# Fitting a helical minibinder to a gene transfer agent protein

A phenylalanine, with its broad, nonpolar ring, sat just before a glycine in one helix of the target, a gene transfer agent family protein from Pseudomonadota.

Target sequence: MEARHPSRVAIRREVQMASDATTFRTFFGDRERVLKLNPNLAMELERATGTGISTLSKRVFGAQFYYRDLTETIRLGLIGGGETPERAAELIRTYVTDRPLSEVVPLAAGVLSALMLGSKPDEATPDDA

The starting minibinder, 63 residues long: MSLYEELIELLERVIELFKEVERLEFEGDDEGAEEKFEEFLEKAREYLRKWREYSEEKRREAQ

Computed backbone of the complex, before any changes:
Amino acid sequence: MEARHPSRVAIRREVQMASDATTFRTFFGDRERVLKLNPNLAMELERATGTGISTLSKRVFGAQFYYRDLTETIRLGLIGGGETPERAAELIRTYVTDRPLSEVVPLAAGVLSALMLGSKPDEATPDDA
Amino acid sequence: MSLYEELIELLERVIELFKEVERLEFEGDDEGAEEKFEEFLEKAREYLRKWREYSEEKRREAQ
């Protein structure tokens, strides 16, 4: 008599989306920098712009953004990439504030694209219980 | 065409695709919206790759 040993792996599932795959590496200002919106910074961006990330993304990709949508996305991205809040503010003043929107919009869109897609958007989530 | 101009054209295309997804969702065409969203994602990946090329060009110019 053979007995099948039932698996108990499905008692509890956790879907983990942990990765640094949401980094946006770019030349910014005077050198290459990393911009990244981790979960805490994404929530701070929501507070700063008064809307959820989904609606913020719609505003930027739908070309109906506020100026603050752009500058806060970049600033908080710089903080997530390792800059202090004070340094990030200086970088915005130095390299963003007086630049044409044609230069600012693509940068903000890049940060949000990396957040939405990641570096490996097709990477399988671990199916571990 | 410069790398920057290519970036802008790609971003414009990404924006067009996203607006099409929203239109299809509003119309209740879920299958169409899913297909368009896949097109949007593919174009956004292309945009991020072009950013890498552009960023390398800017870095070389700063040297």

All structures and binding outcomes here were estimated by computation, and none was measured. Each design made one or more swaps in the baseline, the best binder up to that point. The starting binder could not be placed on the target with confidence.

## Design 1

The complex with the binder bearing W51->H, S55->A and A62->L was predicted to be far tighter than with the starting binder. A defined arrangement emerged, with the binder's second helix against a target strand. Binder H51 rested on target F24 and T26 and hydrogen-bonded to T26. Binder A55 fitted against target T26, F27 and E32, while binder L62 covered F27.

Smaller side chains at 51 and 55 may have let the helix approach, with leucine adding nonpolar surface, but their contributions were not separated. All three swaps were carried forward.

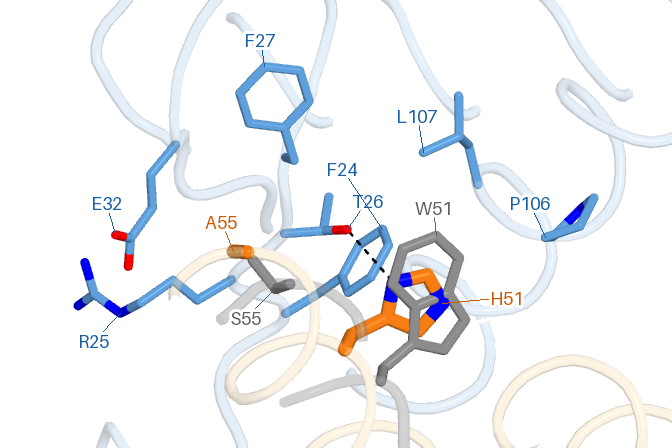
W51->H and S55->A near target F24, T26, F27 and E32, with old side chains gray, new ones orange and target residues blue. Only one of the repeated predictions is pictured each time, with dashes for its possible hydrogen bonds; a bond that most other predictions lack is treated as absent in the text.

## Design 2

With L7->I, F40->Y and L48->I, predicted binding deteriorated sharply versus the baseline, and no reliable placement remained. Binder L7 had only grazed the target, but F40 had met target F61 and M116, and binder L48 had nestled among target T22, F24, G110, A114 and L117. An added hydroxyl or a relocated branch may have fitted these largely nonpolar surfaces poorly.

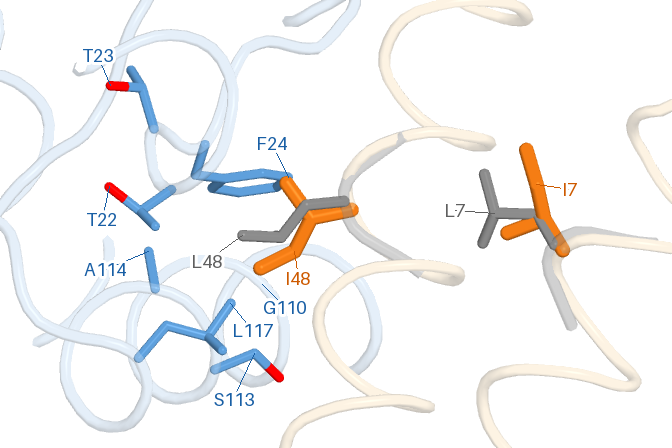
L48->I and L7->I, laid onto the earlier pose, with target T22, F24, A114 and L117.

## Design 3

Per the model, K19->R, E22->I and Y47->F probably impaired recognition of the target severely. Binder R19 hydrogen-bonded to the backbone of target G62, but binder I22 kept little contact with target K58. Lacking tyrosine's hydroxyl, binder F47 still touched target P106 but lost the hydrogen bond to its backbone, one possible cause of the decline.

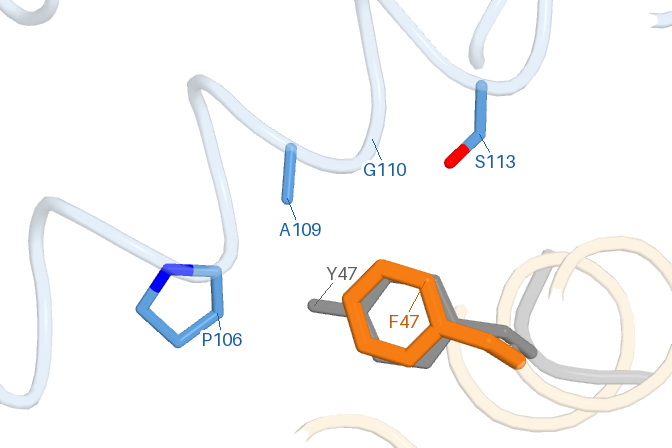
Y47->F beside target P106, A109 and G110.

## Design 4

After A44->L, the modelled interface was plausibly more stable. On the binder's second helix, alanine had reached only target L117, whereas leucine also reached F61, S113 and M116. The larger side chain apparently filled a hydrophobic gap between target helices, outweighing contacts lost elsewhere, such as binder E22 with target K58. This design became the baseline.

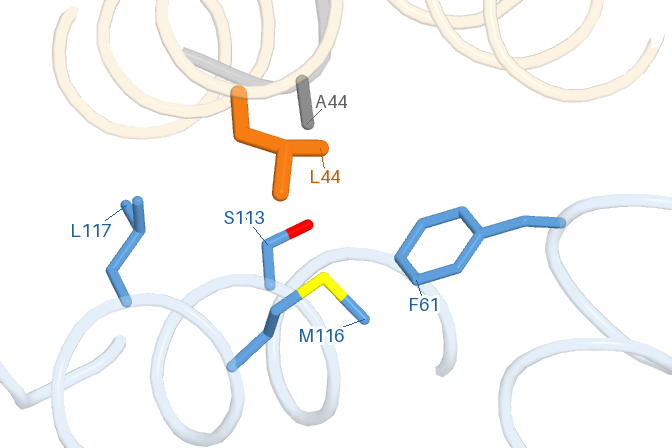
A44->L among target F61, S113, M116 and L117.

## Design 5

The complex bearing F40->Y, A55->R and L62->E was predicted to be much looser than the baseline's, and its geometry became uncertain. Arginine may have crowded the space binder A55 had occupied against target T26, F27 and E32. Glutamate also put a charge where leucine had covered the F27 ring.

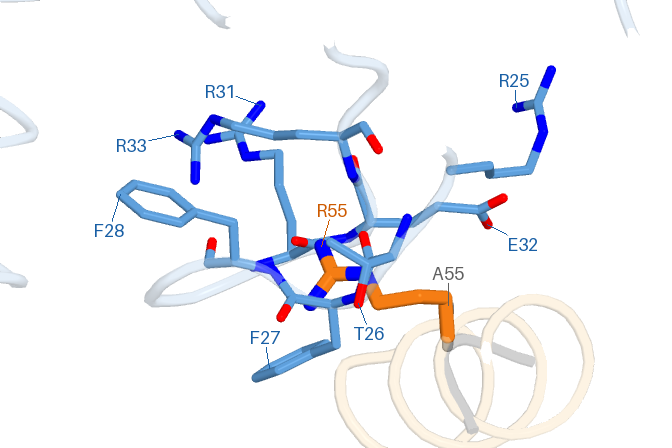
A55->R, laid onto the earlier pose, near target T26, F27 and E32.

## Design 6

With L7->D, E22->M and L44->F, computed binding fell far below the baseline, leaving no dependable pose. Binder L7 and E22 had offered little contact, whereas L44 had sat among target F61, S113, M116 and L117. A rigid ring may have overfilled that space, although aspartate could also have destabilized the first helix.

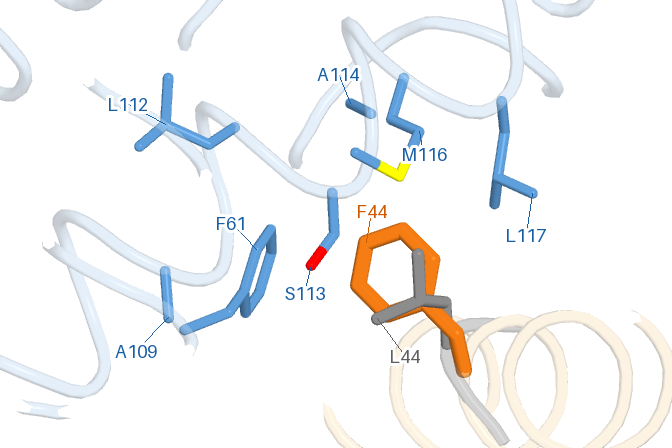
L44->F, laid onto the earlier pose, near target F61, M116 and L117.

## Design 7

In the model, L7->A, L48->Q and R52->Q probably weakened recognition greatly. Binder Q48 hydrogen-bonded to the backbone of target G118 but gave up target F24, G110 and A114, and binder Q52 let go of target R25. The binder shifted, drawing its F40, L41 and L44 off target M116. The new polar bond seemingly could not repay the lost packing.

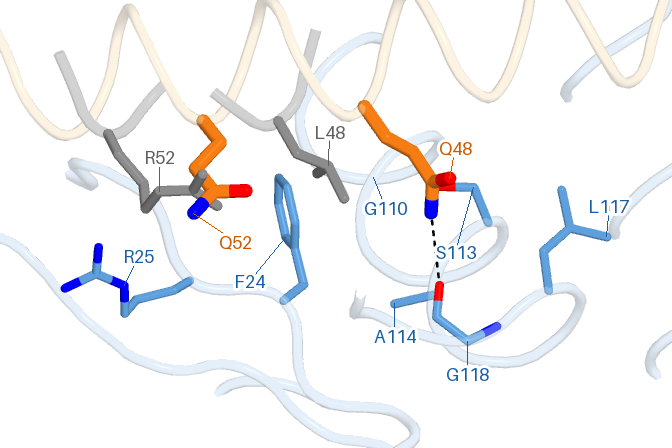
L48->Q and R52->Q near target F24, R25, S113 and G118.

## Design 8

After I15->F, Y47->K and L48->N, the predicted interface was much less stable. The binder sat differently, with its F15 reaching target M116 as well as F61. Binder K47 bonded to target S113 instead of the P106 backbone, and binder N48 merely brushed target K120 and D122. Replacing both the ring and the leucine probably removed support for the second helix.

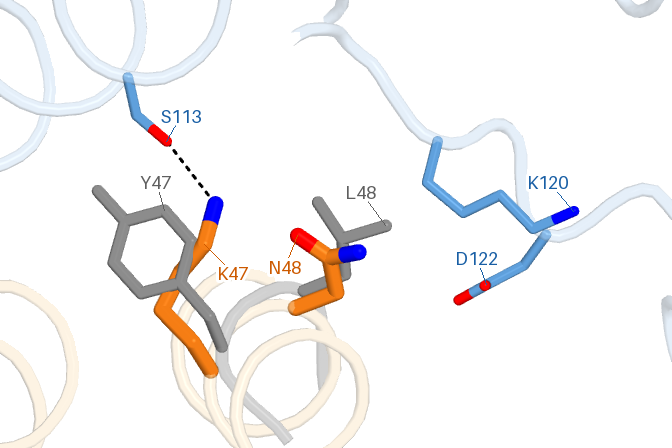
L48->N and Y47->K near target S113, K120 and D122, with the old binder laid onto the new pose.

## Design 9

The complex carrying E22->Q, E38->S and L62->P was expected to be far looser, and no clear placement emerged. Of these binder residues, only L62 had made firm contact, with target F27. Proline may have both removed that packing and distorted the end of the helix.

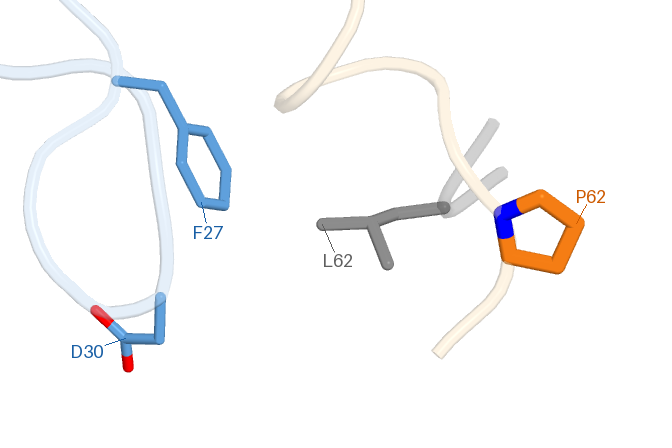
L62->P, laid onto the earlier pose, near target F27 and D30.

## Design 10

With E34->R alone, predicted binding deteriorated steeply, and the binder's position became uncertain. Binder E34, on the second helix, had made no lasting contact with the target, so the contacts did not explain the cost of this charge reversal.

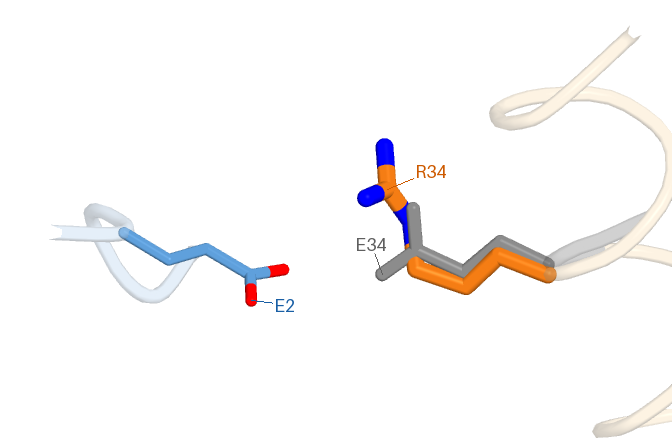
E34->R, laid onto the earlier pose, with target E2.

## Design 11

Per the model, Y54->L probably damaged recognition severely. Binder Y54 had lain against target F27, and with leucine there the complex had no trustworthy arrangement. Since leucine is also hydrophobic, the result suggested a need for the reach or flat face of an aromatic ring.

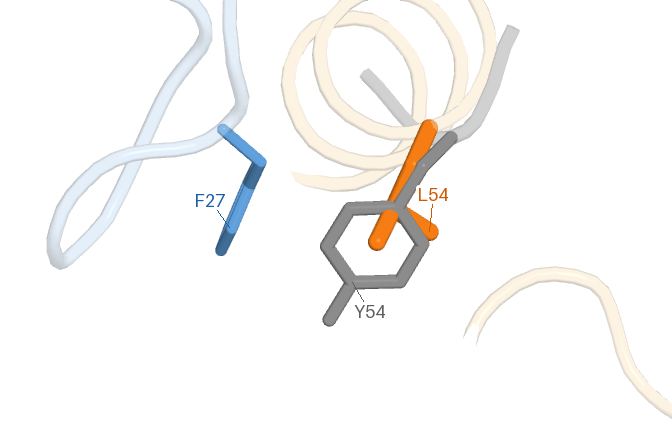
Y54->L, laid onto the earlier pose, beside target F27.

## Design 12

After E34->I, E38->P and L48->E, the computed interface was far less stable, with no settled pose. Binder E34 and E38 had lacked steady target contacts, but L48 had rested against target F24, G110, S113 and A114. Burying a carboxylate there was probably costly, and proline may have disrupted the second helix.

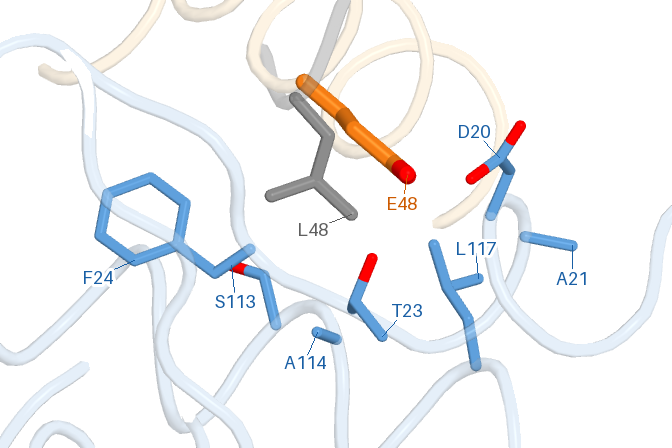
L48->E, laid onto the earlier pose, near target F24, S113 and A114.

## Design 13

The complex bearing V14->I, I15->M and F26->A was predicted to be tighter than the baseline's. On the first helix, binder I14 and M15 touched target F61, as their predecessors had, while position 26 stayed out of steady contact. Binder L11 gained target A109, binder Y47 gained target G110, and binder L48 exchanged target G110 for T22.

Longer side chains may have fitted better around target F61, though no swap was tested alone. All three entered the baseline.

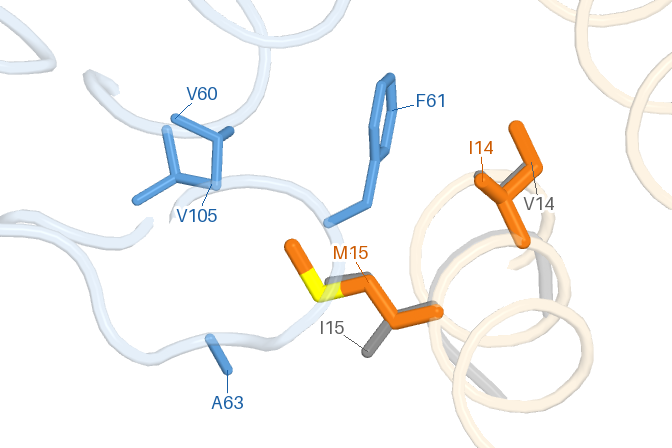
I15->M and V14->I near target V60, F61 and V105.

## Design 14

With K19->F, predicted binding held about steady. Binder K19 had only skimmed target G62, and phenylalanine found no consistent partner. Extra hydrophobic surface apparently offered little at this edge of the interface, and the baseline kept lysine.

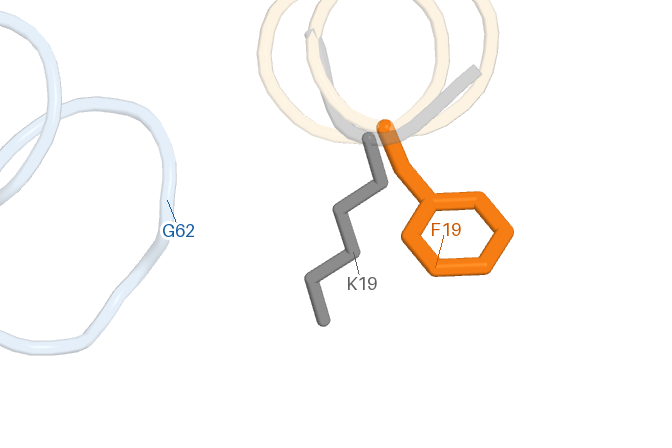
K19->F near target G62.

## Design 15

According to the model, L48->S probably impaired recognition. Binder L48 had contacted target T22, F24, S113 and A114, whereas serine only grazed S113 and L117. Binder L41 also lost target L117, and the backbone hydrogen bond between binder R52 and target R25 disappeared. This lone swap suggested that leucine's nonpolar bulk also helped seat its neighbors.

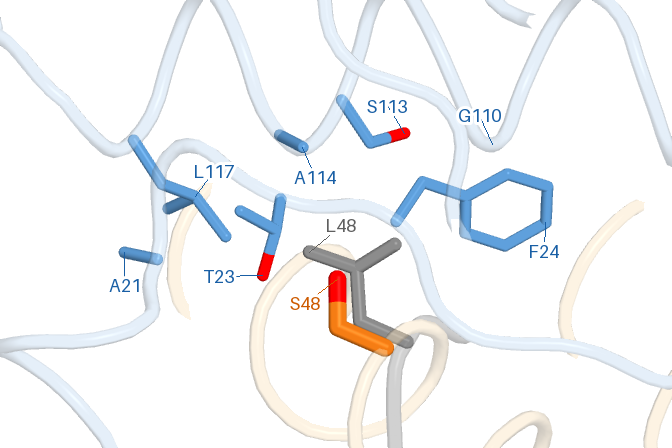
L48->S near target F24, S113, A114 and L117.

## Design 16

After F18->Y, A55->S and K58->L, the modelled interface was plausibly much less stable. Binder Y18 retained target K58 but lost F61 and G62, and binder I8 and L11 came off target P106. Binder S55 traded alanine's packing for a hydrogen bond to the backbone of target F27, a residue that binder L58 still touched. The added hydroxyls may have disturbed close fits, a loss not offset by a new salt bridge between binder E22 and target K58.

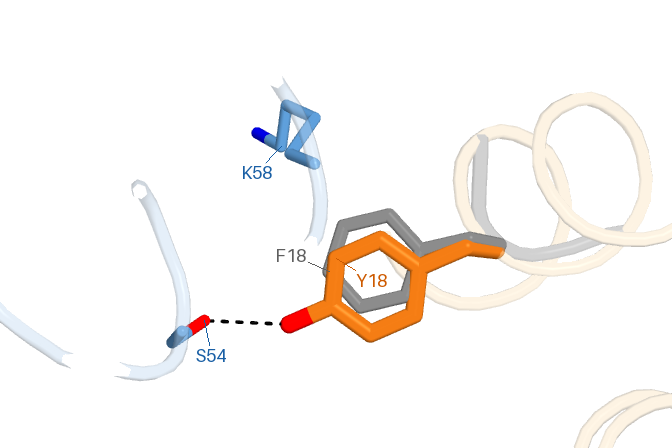
F18->Y near target S54 and K58, with the old binder laid onto the new pose.

## Design 17

The complex bearing L44->M was predicted to be about as tight as the baseline's. Methionine kept target F61, S113 and M116, though not L117. Its flexible nonpolar chain seemed to fill the space comparably, and leucine was retained.

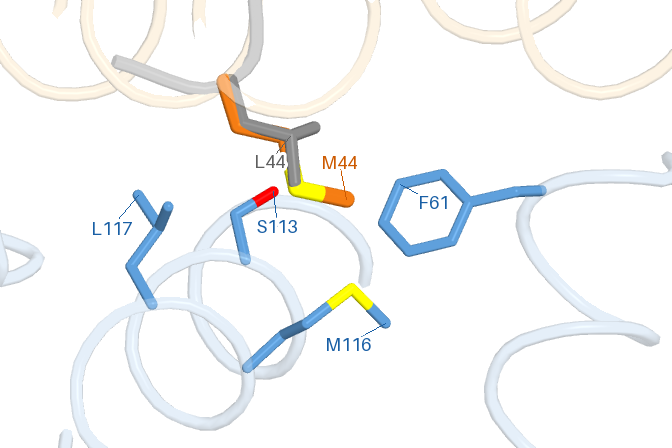
L44->M among target F61, S113, M116 and L117.

## Design 18

With F18->L, Y47->K and R52->S, computed binding deteriorated greatly, and no convincing arrangement remained. Binder F18 had covered target K58, F61 and G62, while binder Y47 had hydrogen-bonded to the target backbone at P106, and binder R52 at D20 and R25. Weakening attachments on both helices at once probably explained the drop.

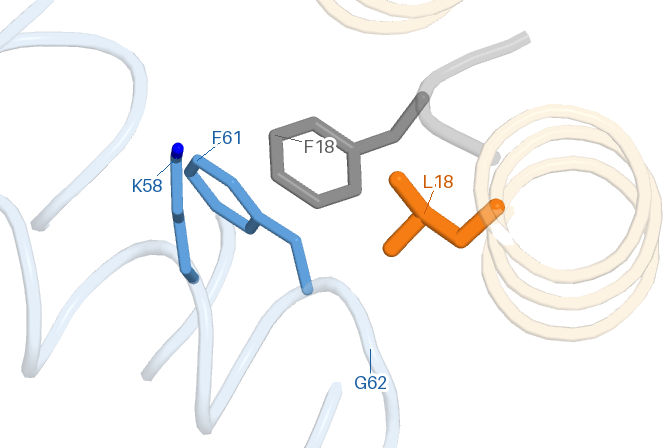
F18->L near target K58, F61 and G62.

## Design 19

Per the model, F18->P, L48->Y and A55->Q probably impaired recognition heavily, leaving the binder's placement unresolved. Proline removed the ring facing target F61 and may have bent the first helix. Tyrosine and glutamine may have been too large for the spaces beside target F24 and T26, respectively.

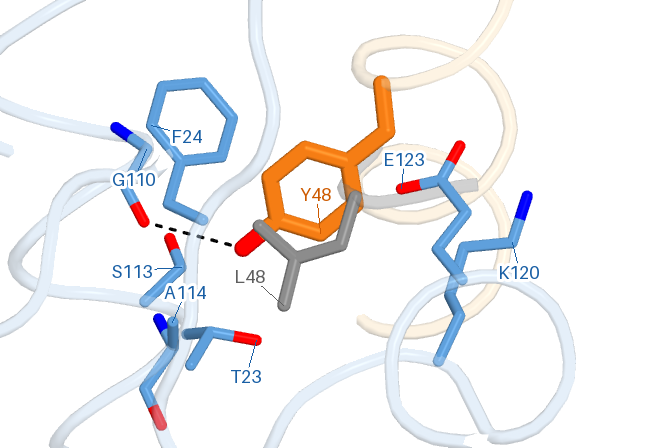
L48->Y near target F24, S113 and A114.

## What the target wanted

Design 13 was the best overall, with predicted binding far better than at the start. It carried V14->I, I15->M, F26->A, A44->L, W51->H, S55->A and A62->L.

Final sequence: MSLYEELIELLERIMELFKEVERLEAEGDDEGAEEKFEEFLEKLREYLRKHREYAEEKRRELQ

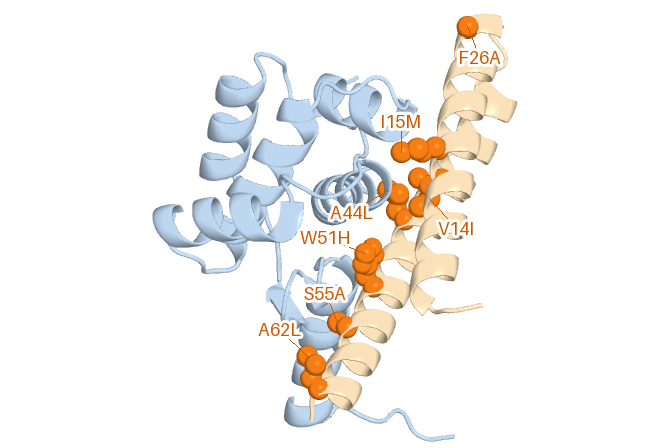
The final complex, with the target pale blue, the binder pale orange and side chains that differ from the start as orange spheres.

The predictions favored a hydrophobic cluster around target F61, formed by binder I14, M15, F18, F40 and L44, with leucine or methionine suiting position 44. Nearby, binder I8 and L11 covered target P106, and the hydroxyl of binder Y47 bonded to its backbone. Binder position 48 favored leucine against target F24 and A114.

Along the target strand, the favored binder placed H51 to hydrogen-bond with target T26 and kept a small alanine at 55. Its aromatic Y54 joined its K58 and L62 around target F27, while its R52 bonded to the target backbone and its R59 formed a salt bridge with target E32.

Single swaps argued most directly against serine at binder position 48, leucine at 54 and, for unexplained reasons, arginine at 34. Less certainly, because the swaps came in groups, the predictions favored keeping tyrosine at 47 and avoiding prolines in the helices, extra bulk at 55, rings at 44 or 48, and new polar groups on the hydrophobic face.